# Fitting a helical minibinder to an AbiEi antitoxin domain

How can a binder cover exposed hydrophobic side chains without leaving nearby charged groups stranded? That is the problem posed by this site on a bacterial AbiEi antitoxin C-terminal domain-containing protein. All structures and binding outcomes here are computer predictions, not measurements.

Target: MNYLGEIYYVGLLSAAEYHGAAHQRSQIFQVVVAKNRRPIRCGKIKIDFIVRKNASKIPTQNRNTPAGIIKISTPEITALDLIGYARHCGGINNVATVLAELAEKIDSKRLVAAAKLSPIAWVQRLGYLLDLTVKGDKTEGIAAYVKNKFPVRIPLMPSNSIKGAKMDARWRVLINAKVEADI

Starting 68-residue binder: DRRRERIRFLREFRRNRRKVRRMKRRVRSSNSGRSSRRSHRGRRKLRRVILILILFHVAAERAFRRED

Predicted structure:
Amino acid sequence: MNYLGEIYYVGLLSAAEYHGAAHQRSQIFQVVVAKNRRPIRCGKIKIDFIVRKNASKIPTQNRNTPAGIIKISTPEITALDLIGYARHCGGINNVATVLAELAEKIDSKRLVAAAKLSPIAWVQRLGYLLDLTVKGDKTEGIAAYVKNKFPVRIPLMPSNSIKGAKMDARWRVLINAKVEADI
Amino acid sequence: DRRRERIRFLREFRRNRRKVRRMKRRVRSSNSGRSSRRSHRGRRKLRRVILILILFHVAAERAFRRED
Repeated sequence: MNYLGEIYYVGLLSAAEYHGAAHQRSQIFQVVVAKNRRPIRCGKIKIDFIVRKNASKIPTQNRNTPAGIIKISTPEITALDLIGYARHCGGINNVATVLAELAEKIDSKRLVAAAKLSPIAWVQRLGYLLDLTVKGDKTEGIAAYVKNKFPVRIPLMPSNSIKGAKMDARWRVLINAKVEADI
Repeated sequence: DRRRERIRFLREFRRNRRKVRRMKRRVRSSNSGRSSRRSHRGRRKLRRVILILILFHVAAERAFRRED
């Protein structure tokens, strides 16, 4: 039970760490919220707040800590948030590295449910990156979902030129950046 | 010395944990009272403070554990 009544969850690289996936030594603790908040800094510890407008609808897991119970995004939502907020997560190469380890915790059925709560462009990019970095069938469910939605083509890296980029037909992603995961 | 700094921080962490528990009791007591617009706003502010303190303790504990 969330006795505090606030809309939040521990997300992104901080949640990935709880799921055993993050490799970073960052002192930044990442919290997803429904409304913007200023970062909190004390000494070398920083809490960043990242806005996801539908945060109240996001599935979370409770974790006991000595200070109280905290809410953490599921592995599936963590994967989608890493894509959507890659600029907070060390960029696409680091996200790909984290996803390769996080994939072990991802449930294919829950991933489809999480995709339905997220922008389709995030799902397209996630599917592409998981196929690049992880062997297996974790993406079959979201691939069927993407095929059914028949979304517009989107760039893998929105900030880059799409000139001369090949398209990945499965995900309808324009491959306008080379992904180098440190696996 | 990093060990001494860590011990001092953990003591402050435990003290703050007791403070968080006291503040949680104040929130529960406030909820059982009256339901006015002013009282409701005050309870929301206190809950936000409690949440921030909890998140900061988790962040701090994580930072010191990772340095091991």

Each trial mutates the running best, which changes only where stated. The starting design has no reliable pose on the target.

## The binder's helices and the target's strands

Q: Binder I50, in helix 2, has no dependable contacts. What does I50->M do?

A: Predicted affinity is essentially unchanged. The more flexible methionine still leaves the binder without a settled pose.

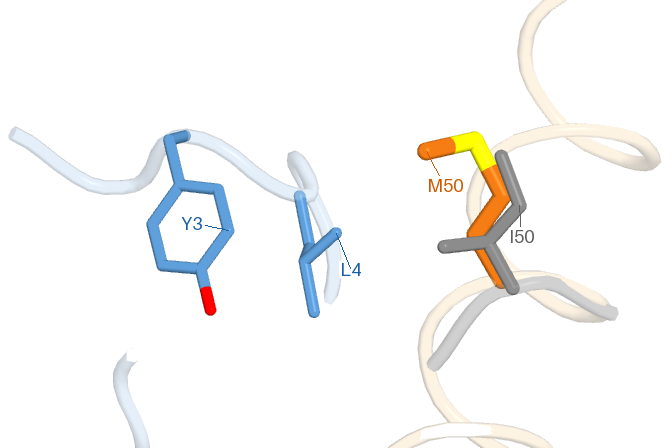
I50->M with target Y3 and L4, showing the old side chain in gray, the new one in orange and target residues in blue. Throughout, dashed lines are the polar contacts of just the one model drawn; the text follows the consensus of the predictions, so the two can differ.

Q: Binder R8 (helix 1) and I52 (helix 2) also lack known partners. What follows from R8->V with I52->A?

A: The pair is predicted to be tolerated. Removing a charge and trimming a hydrophobic side chain yields no clear binding mode.

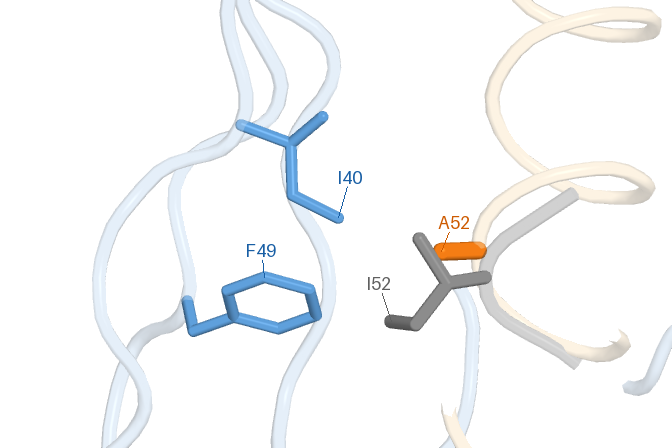
I52->A with target I40 and F49.

Q: With their positions on the target still unknown, how do L55->F and A60->I in helix 2 fare?

A: Predicted binding is weaker. Both add bulk, but with no trustworthy pose, contacts cannot explain the loss.

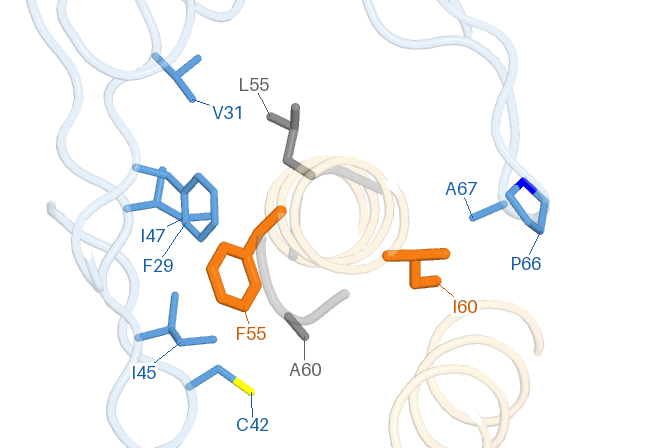
L55->F and A60->I with target F29, V31, I45 and I47.

Q: Neither I52 nor V58 of binder helix 2 has established contacts. What about I52->N with V58->A?

A: Predicted affinity increases, and this becomes the running best. A credible pose appears: N52 hydrogen-bonds to target R37 and lies against I40, while A58 meets target F29. A polar anchor and a smaller side chain may help the helix settle, though their contributions cannot be separated.

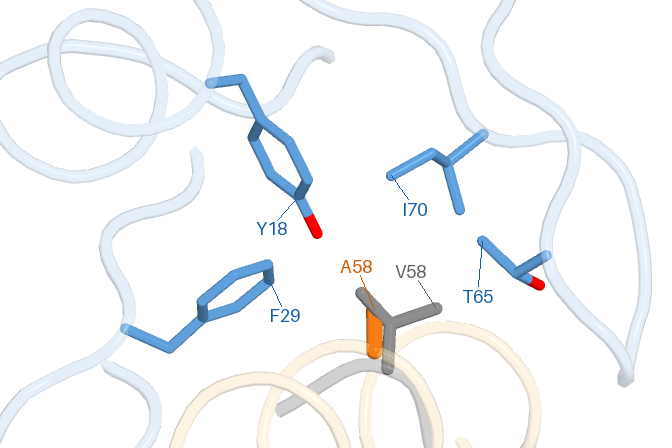
V58->A with target Y18, F29, T65 and I70.

Q: Binder E5, in helix 1, touches target K44, and A59, in helix 2, touches target F29 and I47. What happens with E5->P and A59->P?

A: Predicted affinity falls sharply, and the pose becomes uncertain. Proline lacks the backbone NH that helical hydrogen bonding needs, so either mutation could distort its helix.

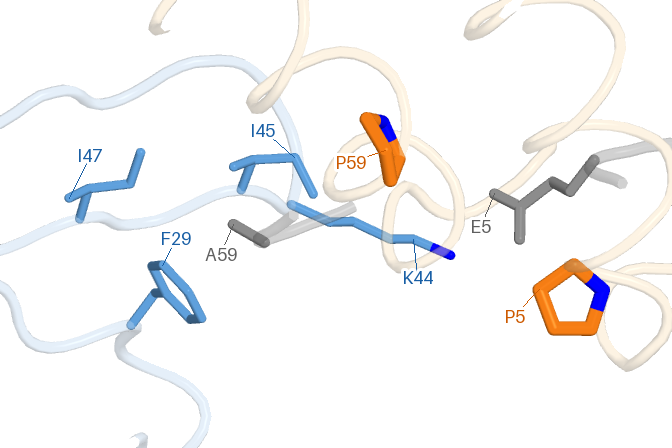
A59->P and E5->P overlaid on the earlier pose, with target F29, K44, I45 and I47.

## Along binder helix 2 and its flanks

Q: Binder R48 forms a salt bridge with target E6 but sits near the like-charged target R37. How does R48->W fare?

A: It is predicted to weaken binding. W48 rests against target E6, R37 and F49, but the salt bridge is gone, as is binder N52's hydrogen bond to R37. Those polar links seem worth more than the added aromatic contact.

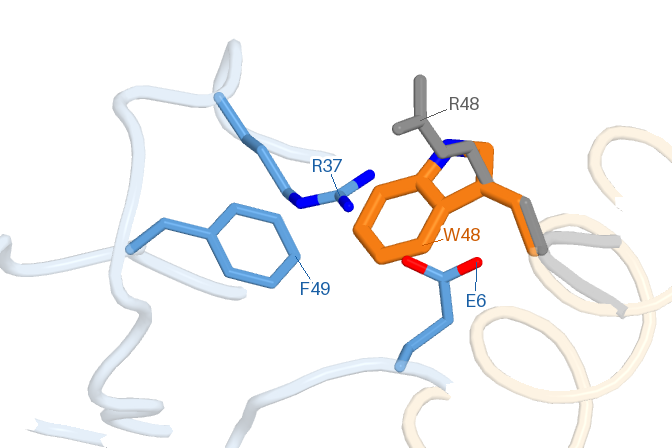
R48->W with target E6, R37 and F49.

Q: Binder L55 nestles among target Y8, V31 and F49. Binder R62 pairs with target E17, touches F29 and hydrogen-bonds to the S26 backbone. What do L55->F and R62->K do?

A: Predicted binding is much weaker, with no reliable pose left. The ring may crowd its pocket, or lysine may fail to reproduce arginine's hydrogen bonding; this trial cannot tell which.

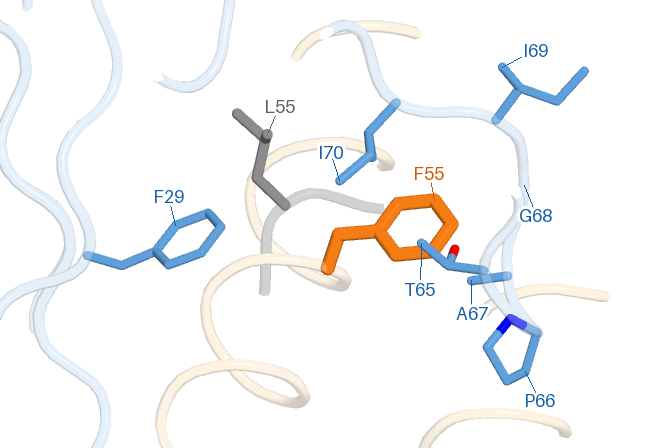
L55->F overlaid on the earlier pose, with target F29 and T65 through I70.

Q: Binder I54 leans on target A67. What is the effect of I54->L?

A: Predicted affinity holds about level. L54 reaches target G68 and I70 as well as A67, suggesting room for either isomer but little reward for the wider contact.

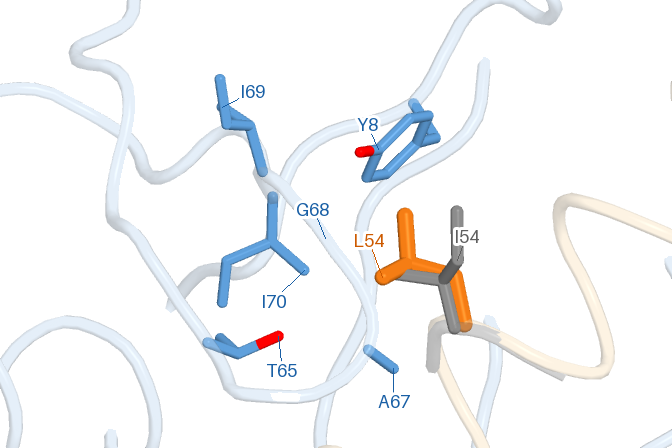
I54->L with target A67, G68 and I70.

Q: Binder R47 lies against target L4. What comes of R47->F?

A: Predicted affinity decreases. F47 touches target Y3 as well as L4, but binder L55 loses target F49, and binder A59 loses target I47. The new contact may shift the helix at the expense of central packing.

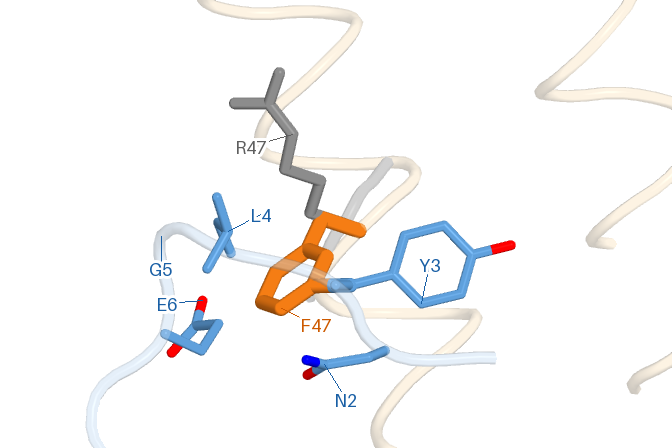
R47->F with target Y3, L4 and E6.

Q: Binder E5 rests against target K44. What does shortening it through E5->D do?

A: The mutation is predicted to be tolerated. D5 forms a salt bridge with K44, while binder R66 loses touch with target R25. An exposed ion pair probably gains little, since water already solvates both charges.

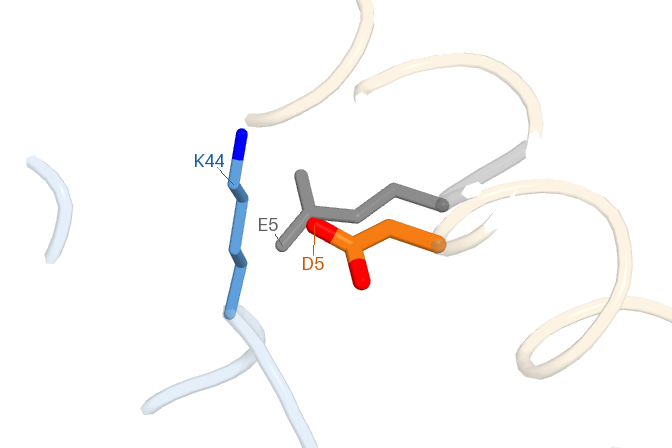
E5->D with target K44, the old binder overlaid on the new pose.

## The hydrophobic face and its rim

Q: Binder N52 contacts target R37 and I40, and binder R62 contacts target E17, S26 and F29. How do N52->W and R62->Q fare?

A: Predicted binding stays about the same. W52 keeps I40 but loses the hydrogen bond to R37. Q62 gives up the salt bridge, hydrogen-bonds to the target S14 backbone and lies against E17, Y18 and F29. A loss and a gain might cancel, or both mutations might be neutral.

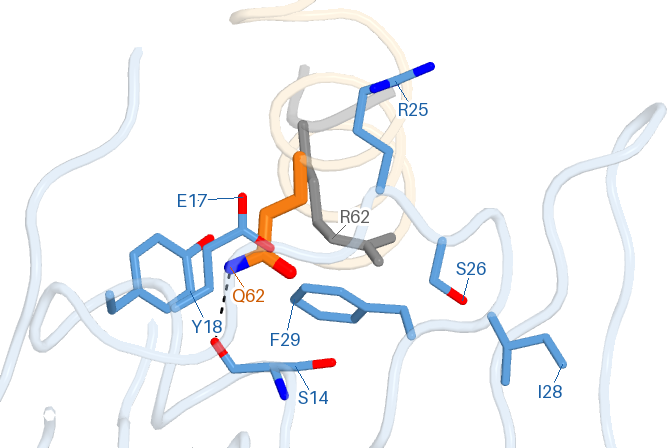
R62->Q with target S14, E17, Y18 and F29.

Q: Binder L55 sits against target Y8, V31 and F49. What follows from L55->M?

A: It is predicted to be severely damaging, and the pose is no longer dependable. Methionine is also hydrophobic, so leucine's compact, branched shape probably matters. That would fit the losses in both trials containing L55->F.

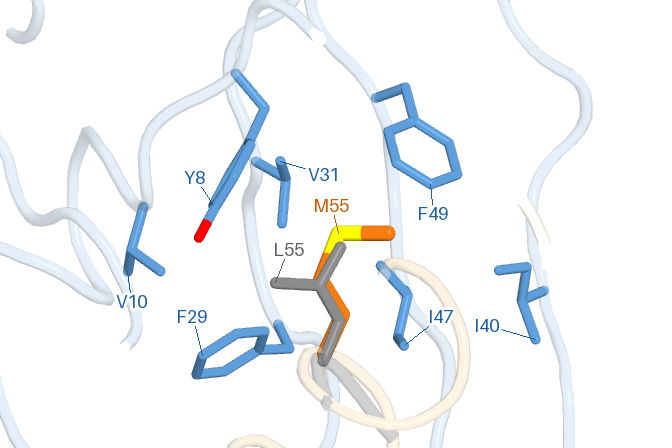
L55->M with target Y8, V31, I47 and F49.

Q: Binder A58 touches target F29, and R66, in the binder's tail, hydrogen-bonds to the target R25 backbone. What about A58->I with R66->L?

A: Predicted affinity falls steeply, leaving no convincing pose. Isoleucine may be too bulky beside F29, consistent with the unsettled designs that carry valine here. Leucine's inability to make R66's side-chain hydrogen bond could also contribute.

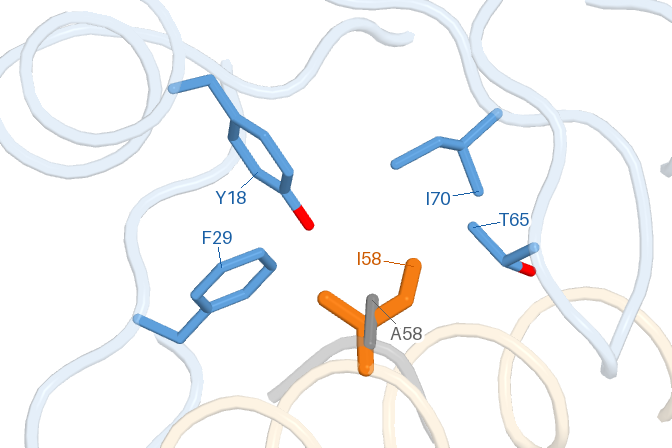
A58->I with target Y18, F29, T65 and I70.

Q: Binder A59 touches target F29 and I47, while binder R62 has its salt bridge to target E17. What do A59->G and R62->Q do?

A: Predicted affinity rises greatly, making this the running best. G59 only grazes target F29 and I45. Q62 again hydrogen-bonds to the target S14 backbone and meets E17, Y18 and F29. Losing a methyl group may let the helix sit closer, but neither mutation is tested alone, so the credit belongs to the pair.

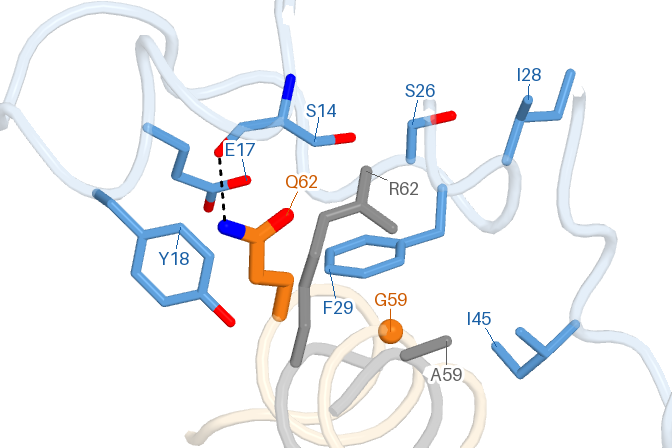
R62->Q and A59->G with target S14, E17, Y18, F29 and I45.

Q: Binder N16, in helix 1, just brushes target C42. What is the effect of N16->W?

A: It is predicted to strengthen binding and is carried forward. W16 lies against C42, while binder L55 gains target I47 and binder F56 loses target I45. The broad indole ring probably covers the fairly nonpolar cysteine better than asparagine can.

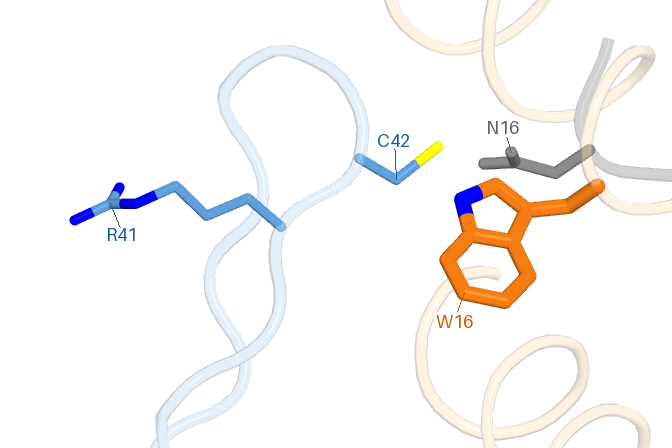
N16->W with target R41 and C42.

## The whole interface

The best design overall carries N16->W, I52->N, V58->A, A59->G and R62->Q. Its modelled interface is reliable, and its predicted binding is far stronger than the starting design's.

Final binder: DRRRERIRFLREFRRWRRKVRRMKRRVRSSNSGRSSRRSHRGRRKLRRVILNLILFHAGAEQAFRRED

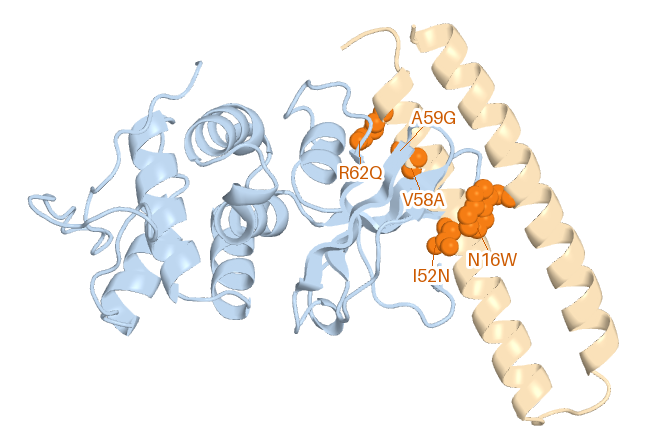
The final complex, with the target pale blue, the binder pale orange and side chains that differ from the start as orange spheres.

The predictions favor a hydrophobic center on helix 2, with binder L55 against target V31 and I47, and the untested F56 against target I40, C42 and I47. They favor small residues at binder positions 58 and 59, facing target F29, and an aromatic at 16 joining binder F9 and F13 around target C42. Polar partners suit the rim: binder R48 for target E6, N52 for target R37 and Q62 for the target S14 backbone. The evidence for positions 52, 58, 59 and 62 comes only from paired mutations.

The predictions argue against replacing binder L55, placing the tested aromatics at 47 or 48 and, less certainly, adding bulk at 58 or prolines within the helices. An extra contact appears to help only if the central fit survives.